The site on this target, a helix-turn-helix domain-containing protein from Clostridia, mixes two kinds of chemistry. Arginines and a glutamate crowd one helix, while the neighbouring surface offers small and branched hydrophobic side chains among polar backbone groups. The binder, an antibody Fv, has to accommodate both. All structures here are computed, and each change in binding reflects a model's assessment of the predicted interface rather than a measurement.

Target sequence: MDAAGLGNRIHEVRRRAGISSDKLAELCDVGAVHIRKIESGSKVPSIQLFTRICNALQISPHYLLQDSLNGEITQG

Starting antibody: VH: EVQLQQSGPELEKPGASVKISCKASGYTFTNYYMNWVKQSNGKSLEWIGNIYPKFDIISYNQKFKGRATLTVDKSSSTAYMQLKSLTSEDSAVYYCARLIIELMGMDYWGQGTTLTVSS VL: DIQMTQSPASLSASVGETVTITCRASKNIRKFLAWYQQKQGKSPQLLVYNANNLAEGVPSRFSGSGSGTQFSLKINSLQPEDFGSYYCQHGDELPLTFGGGTKLEIK

Modelled complex:
Amino acid sequence: MDAAGLGNRIHEVRRRAGISSDKLAELCDVGAVHIRKIESGSKVPSIQLFTRICNALQISPHYLLQDSLNGEITQG
Amino acid sequence: EVQLQQSGPELEKPGASVKISCKASGYTFTNYYMNWVKQSNGKSLEWIGNIYPKFDIISYNQKFKGRATLTVDKSSSTAYMQLKSLTSEDSAVYYCARLIIELMGMDYWGQGTTLTVSS
Amino acid sequence: DIQMTQSPASLSASVGETVTITCRASKNIRKFLAWYQQKQGKSPQLLVYNANNLAEGVPSRFSGSGSGTQFSLKINSLQPEDFGSYYCQHGDELPLTFGGGTKLEIK
């Protein structure tokens, strides 16, 4: 898992959407410090929190995780 | 099948207000950012702001902050843009457009609403 | 705000020719650049997103390229329906801003 890559993509999508870290934390029902740690890569979100982040930002899980995935999922 | 249907042309006097509507169909309205764009003289495009209907998250271009107000009616899948204190420089075509956040691009646009402000 | 400088402002070309339109950003916008086509009297339509990906239904004669601050839209083998105006737009931060447009006219 590329935690720094995931955190950076969450940060950049949030910034482009015009959403503060405090607002994202509110939408995801977590503390703002938790969001900042995720964005810096020092914490990896649970599946449940990751899902809430995707919904709050209206962003696909694939977009956020692409640095942790190889460019091609195994063939058949 | 995604369609954005805007309200008809507006003729107003300086100092008045106008409210333009944009009715969405063919997709889940609350899941996408709705943007408003001004086109002046058939050329210049300016982003006014956007609204994410699911959580009522609104961002404005600073140029329009305080004069433009973006709202939605979720039950009718309709977005609204109100512009106050009109001047002749507000004469333009106004578009609503759906934004795909992953692309930061507007993939469907309304047909445009012409606003004319004259004394 | 990020300024988008688009050139040329107008361009005349014949059917079958290849043309290139350029767009320069005032700061690094990575690949967050979209291109739109606007035909006379119509609303803009998305052609390219993320600098080099064609939107659904866009013919392969269109191609986008670039990253950072320099971007191009290339139209191979112009068709009659390609004449109109073209705009770039950055999406790296808010506010979104557009280039000044390029009017592509038939020669």
């Amino acid at each position: 898992m590329d935690a720094a890559g995931l955190g950076n993509r969450i940060h950049e999508v949030r910034r482009r959407a015009g959403i503060s870290s405090d607002k994202l934390a509110e939408l995801c029902d977590v503390g703002a410090v938790h969001i900042r740690k995720i964005e810096s890569g020092s914490k990896v979100p649970s599946i449940q929190l990751f899902t809430r982040i995707c919904n709050a930002l209206q962003i696909s899980p694939h977009y956020l995780l692409q640095d942790s995935l190889n460019g091609e999922i195994t063939q058949g | 099948e995604v369609q954005l249907q805007q309200s008809g042309p507006e003729l107003e006097k300086p100092g008045a207000s106008v409210k333009i509507s944009c009715k969405a169909s063919g997709y889940t309205f609350t899941n996408y950012y709705m943007n408003w764009v001004k086109q002046s003289n058939g050329k210049s495009l300016e982003w006014i702001g956007n609204i994410y209907p699911k959580f009522d998250i609104i961002s404005y271009n600073q140029k329009f902050k305080g004069r433009a107000t973006l709202t939605v009616d979720k039950s009718s899948s309709t977005a609204y843009m109100q512009l106050k204190s009109l001047t002749s420089e507000d004469s333009a075509v106004y578009y609503c457009a759906r934004l795909i956040i992953e692309l930061m691009g507007m993939d469907y646009w309304g047909q445009g609403t012409t606003l004319t402000v004259s004394s | 705000d990020i300024q988008m400088t688009q050139s040329p402002a107008s361009l005349s070309a014949s059917v079958g020719e290849t043309v290139t339109i350029t767009c320069r950003a005032s700061k690094n916008i990575r690949k967050f650049l979209a291109w739109y086509q606007q035909k006379q009297g119509k609303s803009p339509q998305l052609l390219v997103y993320n600098a080099n990906n064609l939107a659904e239904g866009v013919p392969s004669r269109f191609s986008g390229s670039g990253s950072g601050t320099q971007f191009s839209l290339k139209i191979n083998s112009l068709q009659p329906e390609d004449f109109g105006s073209y705009y770039c737009q950055h999406g790296d931060e808010l506010p979104l801003t557009f280039g000044g447009g390029t009017k592509l006219e038939i020669k």

Residues are numbered sequentially along each chain, not by an antibody convention. Each mutant is built from and compared with the template, the best design so far.

Heavy-chain E102P replaces a CDR-H3 glutamate that lies against target I59 and Y63 and hydrogen-bonds to the backbone of S60. The modelled interface deteriorates sharply. No reliable pose emerges, but proline cannot make that side-chain hydrogen bond and may also distort the loop.

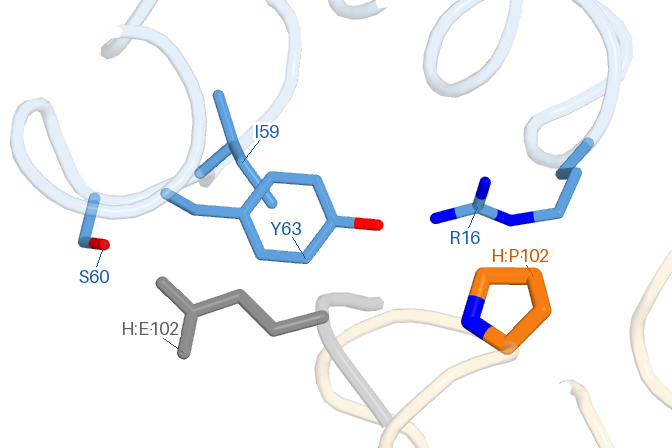
Heavy-chain E102P laid onto the template's pose near target I59, S60 and Y63, with the old side chain gray, the new one orange and target residues blue. Here and below, any dashes link polar atoms that lie close in one sampled model; a bond that most other predictions lack is treated as absent in the text.

In CDR-H2, heavy-chain F55H exchanges a ring that rests on target L27 and A56. Computed binding goes down, and the antibody's placement becomes uncertain. The smaller, more polar histidine is probably a poorer cover for these hydrophobic residues.

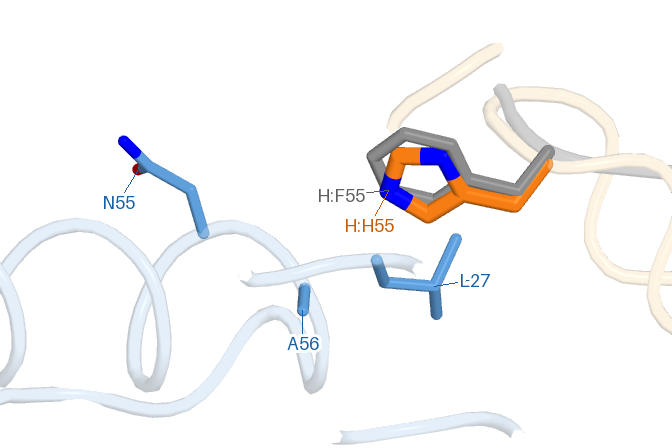
Heavy-chain F55H near target L27, N55 and A56.

The next mutant combines heavy-chain E102P, at the contact with target I59, S60 and Y63, with M104R, whose methionine leans on target R16. The pair is predicted to weaken binding greatly and yields no dependable pose. Arginine might repel R16, but the proline alone already causes a large loss.

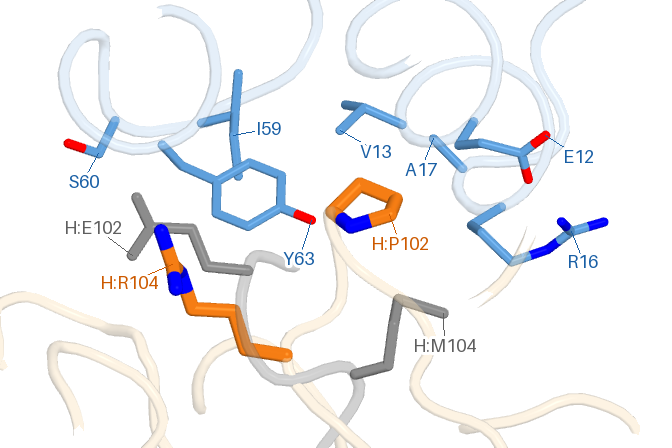
Heavy-chain E102P and M104R with target R16, I59, S60 and Y63.

Light-chain E93D and L94V shorten two CDR-L3 residues, one salt-bridged to target R15 and the other touching R16. Computed binding falls steeply, with no settled pose. Lost reach or an altered loop shape could be responsible, and the two edits cannot be separated.

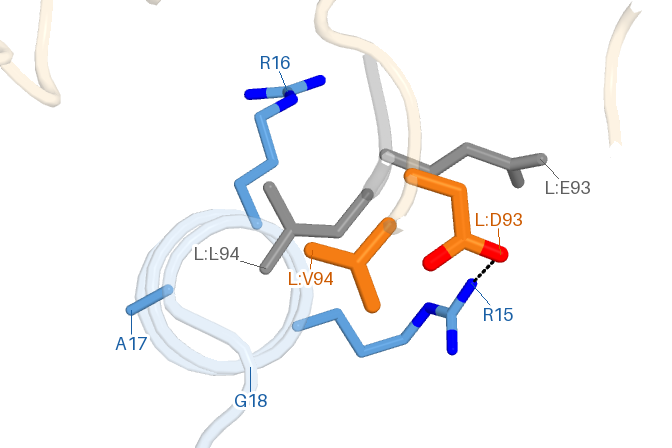
Light-chain E93D and L94V beside target R15 and R16.

Heavy-chain M104W puts an indole in place of the methionine lying along target R16. The modelled interface deteriorates, and the new contacts cannot be assigned with confidence. Tryptophan often stacks on arginine, but this space may suit a slender, flexible chain better.

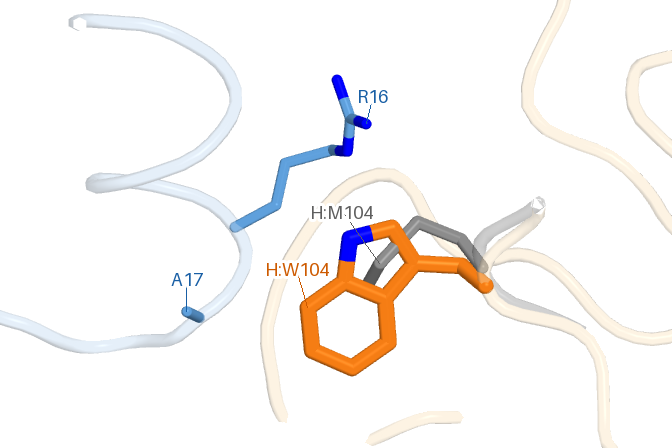
Heavy-chain M104W next to target R16 and A17.

Heavy-chain I57W and M104E change the residues that contact target I19 and R16, respectively. Predicted binding drops heavily, leaving no trustworthy pose. Any attraction between the glutamate and R16 is evidently insufficient. Crowding by tryptophan and loss of methionine packing are both plausible causes.

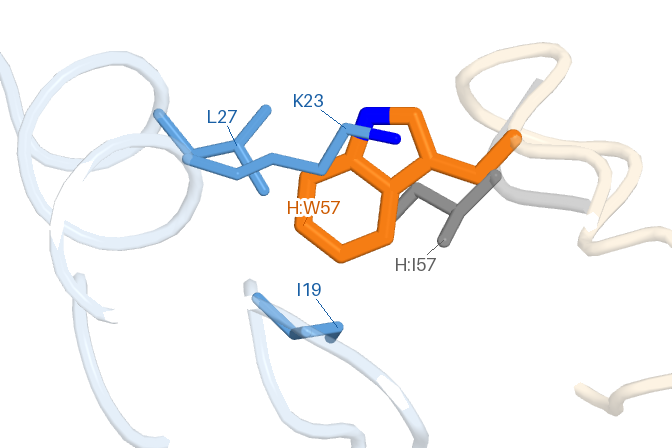
Heavy-chain I57W with target I19, K23 and L27.

Light-chain R30Q neutralizes a CDR-L1 arginine that forms a salt bridge with target E12 but also lies close to R15 and R16. The modelled interface improves, and this mutant becomes the template. Glutamine only grazes E12 and R15, while light-chain L94 gains contact with target A17. Relief from like-charge repulsion probably outweighs the lost salt bridge.

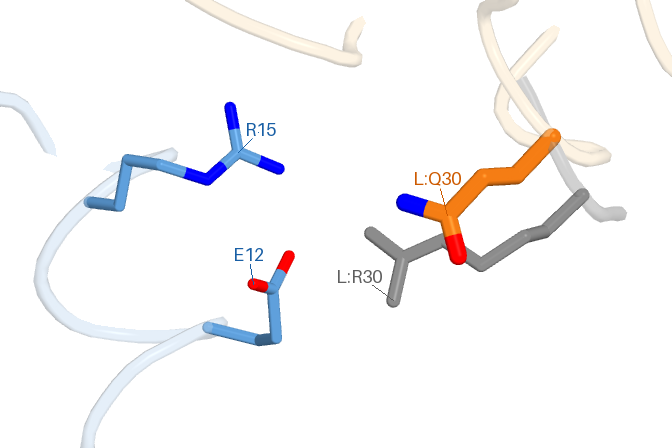
Light-chain R30Q near target E12 and R15.

Heavy-chain E102Q, at the contact with target I59, S60 and Y63, is paired with light-chain D92E, whose aspartate holds target R15 through a salt bridge and a backbone hydrogen bond. Computed binding is essentially unchanged, so the template stays. Glutamine retains the packing and a hydrogen bond to S60, and glutamate keeps both links to R15, though near the like-charged E12. Shape and hydrogen bonding seem to matter more than charge at heavy-chain 102.

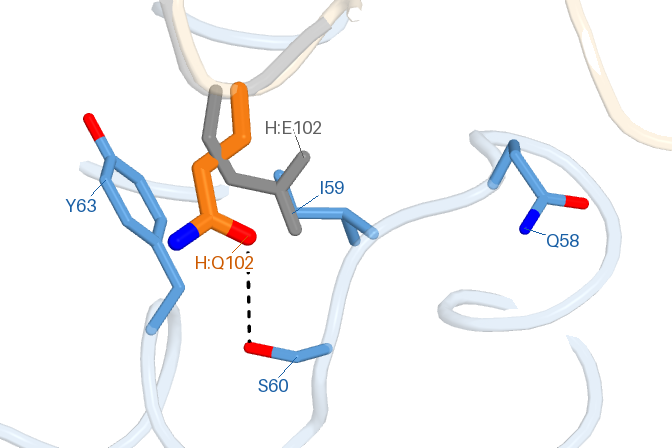
Heavy-chain E102Q with target Q58, I59, S60 and Y63.

Heavy-chain Y33F removes the hydroxyl from a ring that skims target A17, I19 and A56 to Q58, while light-chain G91T adds a side chain where glycine scarcely meets target R16. Together they are predicted to weaken binding. Phenylalanine settles on A17 and threonine remains marginal, but heavy-chain I101 and light-chain L94 lose A17, and heavy-chain N31 trades its backbone hydrogen bond to Q58 for packing. The new contact may merely displace others, and neither edit can be singled out.

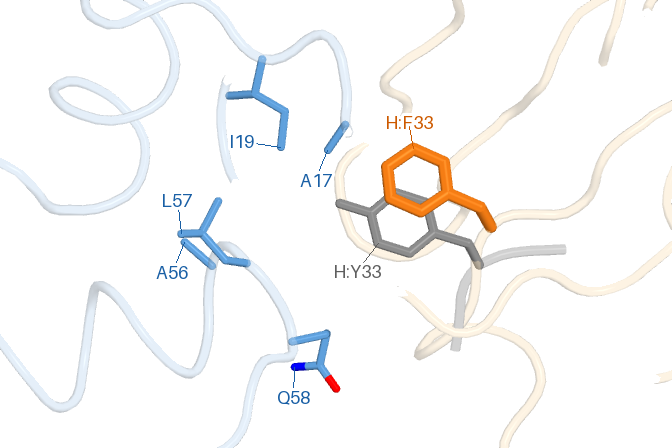
Heavy-chain Y33F among target A17, I19, A56, L57 and Q58.

Heavy-chain F55W enlarges the ring that covers target L27, N55 and A56. Computed binding goes down. Tryptophan keeps L27 and A56 and hydrogen-bonds to the A56 backbone, but heavy-chain Y52 and N31 lose their hydrogen bonds to target N55 and Q58, and I101 leaves I59. With these neighbours, the larger ring appears to unsettle the surrounding fit.

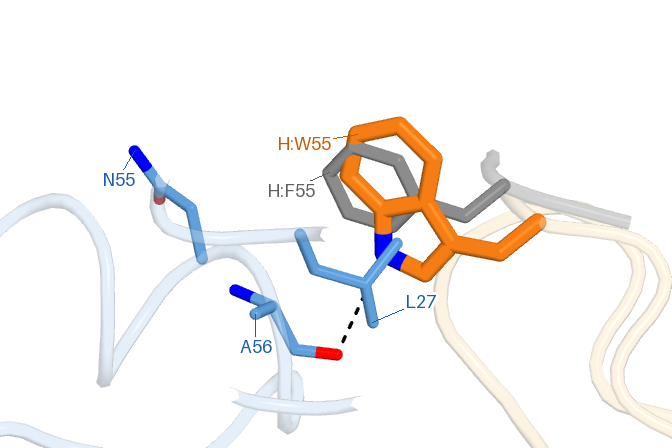
Heavy-chain F55W at target L27, N55 and A56.

Heavy-chain Y52L replaces a tyrosine that touches target Q58 and hydrogen-bonds to the backbone of N55. The edit is predicted to strengthen binding and joins R30Q in the template. Leucine keeps the Q58 contact without the hydrogen bond. Heavy-chain N31 now packs against Q58 instead of bonding to it, and I101 shifts from target A17 to V13. A compact hydrophobic residue may let the loops seat more comfortably.

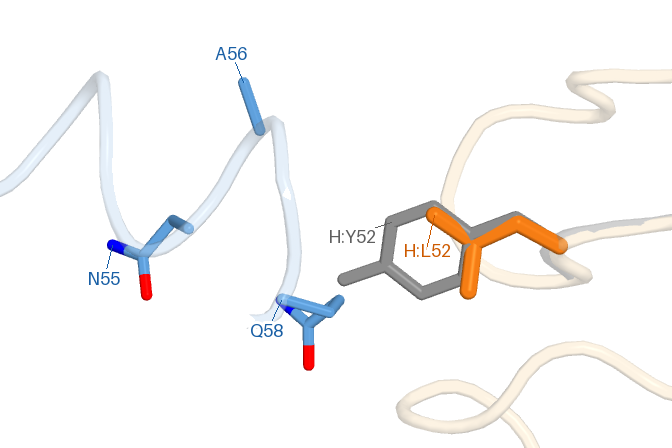
Heavy-chain Y52L with target N55, A56 and Q58.

Light-chain E93Q removes the charge from a glutamate that in this template only brushes target R15. The modelled interface holds steady, and the edit is not kept. Glutamine is equally peripheral, suggesting that the charge now contributes little.

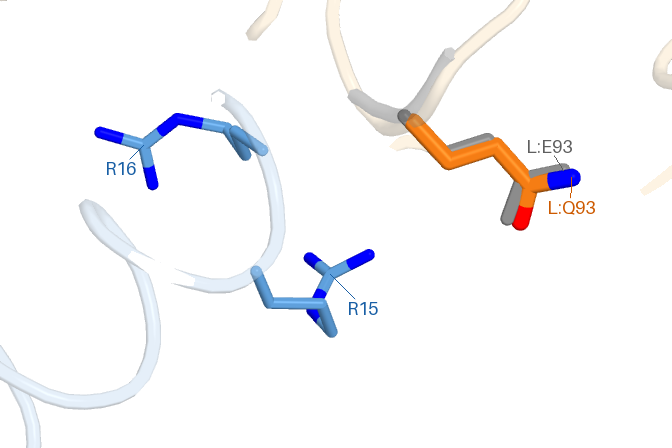
Light-chain E93Q near target R15 and R16.

With heavy-chain K54G, a lysine in slight contact with target N55 and Q58 loses its side chain. Computed binding declines. Glycine makes no lasting contact, heavy-chain I101 returns from target V13 to A17, and I57 reaches L27. These shifts do not clearly explain the loss, though glycine may loosen CDR-H2.

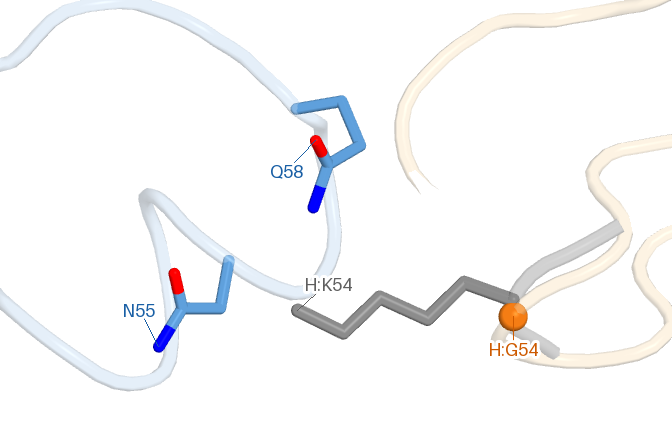
Heavy-chain K54G beside target N55 and Q58.

Light-chain D92E, now alone, lengthens the acid that grips target R15 close to E12. Predicted binding stays about level, and the template is retained. The salt bridge, backbone hydrogen bond and proximity to E12 all persist, so either acid seems to serve.

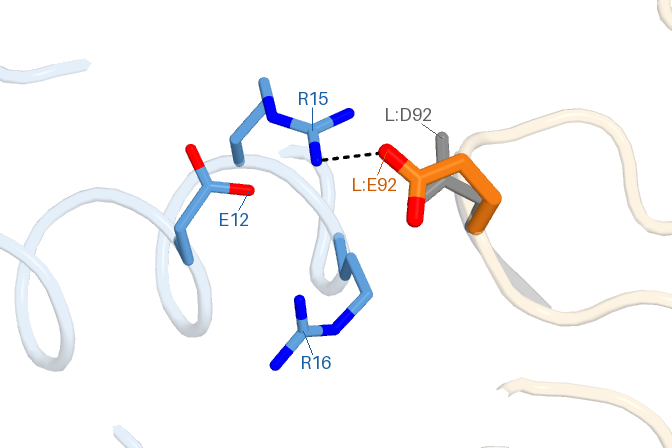
Light-chain D92E with target E12, R15 and R16.

Heavy-chain F55W, at the ring over target L27, N55 and A56, is combined with I101L, whose isoleucine contacts target V13 and I59. Computed binding goes up, and both edits enter the template. Tryptophan covers L27 and A56 and hydrogen-bonds to the backbones of both N55 and A56. Leucine spans V13, A17 and I59 at once, and heavy-chain K54 comes to rest on Q58. Because F55W alone was unfavorable beside Y52, the gain may come from I101L, from room left by Y52L, or from the combination.

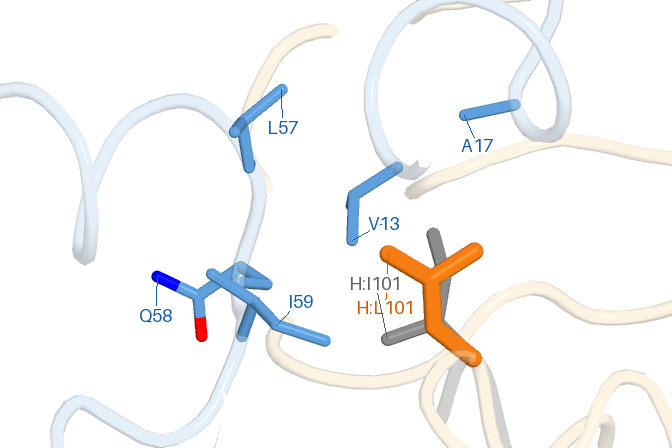
Heavy-chain I101L among target V13, A17, L57, Q58 and I59.

Heavy-chain L52E places an acid where leucine lies against target Q58. The modelled interface deteriorates severely. Glutamate still touches Q58, but heavy-chain N31 and K54 no longer do, and W55 loses its hydrogen bond to A56. A partly buried charge with no compensating partner is the likely cost.

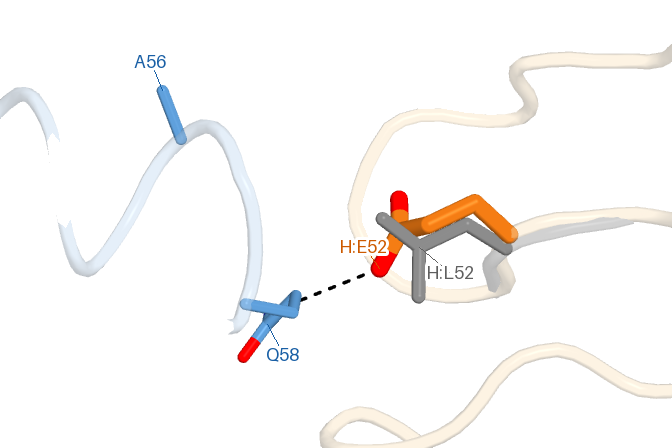
Heavy-chain L52E near target A56 and Q58.

Heavy-chain Y33I and L103I alter a tyrosine that grazes target A17, I19 and L57 and a leucine with no consistent target contact. Computed binding hardly moves, and neither edit is adopted. I33 meets A17, while I103 stays clear of the target. Elsewhere in the heavy chain, T30 gains a backbone hydrogen bond to Q58 and I57 reaches K23, but N31 and L52 leave Q58 and W55 loses its bond to N55. The gains and losses apparently cancel.

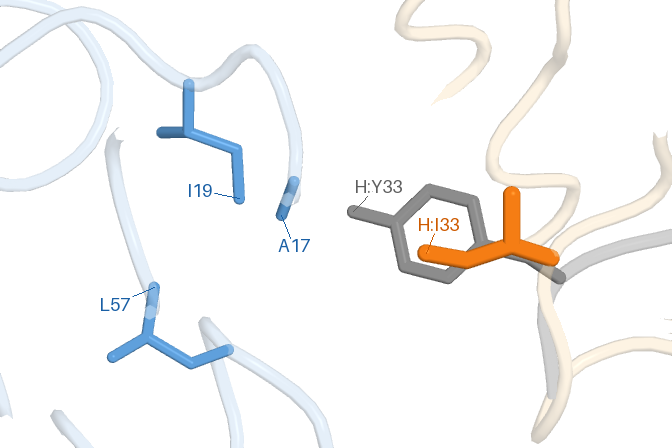
Heavy-chain Y33I with target A17, I19 and L57.

The best design carries light-chain R30Q and heavy-chain Y52L, F55W and I101L. Its interface is modelled with confidence, and its predicted binding is far better than that of the starting antibody.

Final antibody: VH: EVQLQQSGPELEKPGASVKISCKASGYTFTNYYMNWVKQSNGKSLEWIGNILPKWDIISYNQKFKGRATLTVDKSSSTAYMQLKSLTSEDSAVYYCARLILELMGMDYWGQGTTLTVSS VL: DIQMTQSPASLSASVGETVTITCRASKNIQKFLAWYQQKQGKSPQLLVYNANNLAEGVPSRFSGSGSGTQFSLKINSLQPEDFGSYYCQHGDELPLTFGGGTKLEIK

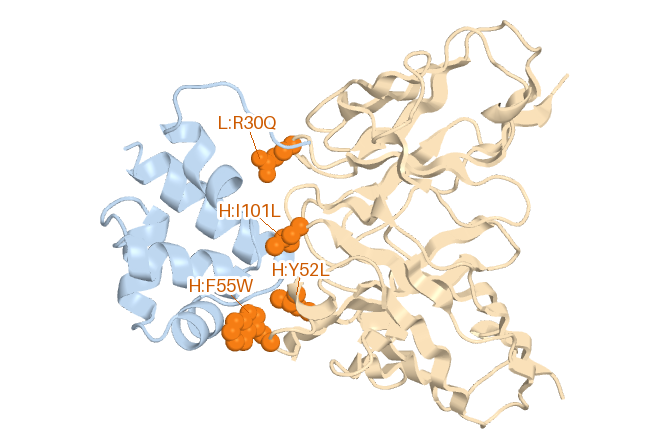
The final complex, with the target pale blue, the antibody pale orange and the side chains that differ from the start as orange spheres.

The predictions favor hydrophobic heavy-chain packing edged with hydrogen bonds to the target's backbone. Position 55 suits a large aromatic over target L27 and A56, with tryptophan favored only in the company of L52 and L101. Leucine at 52 meets target Q58, flanked by N31 and K54, and leucine at 101 bridges target V13, A17 and I59. Position 102 accepts glutamate or glutamine against target I59, S60 and Y63, while heavy-chain I57 on target I19 and M104 on R16 are best retained.

On the charged helix, the predictions favor an acid at light-chain 92 for target R15 and neutral glutamine over arginine at light-chain 30, with light-chain F32 resting on target R16. In the heavy chain they disfavor proline at 102, an acid at 52, glycine at 54, histidine at 55 and tryptophan at 104. They also discourage shortening light-chain 93 and 94 together.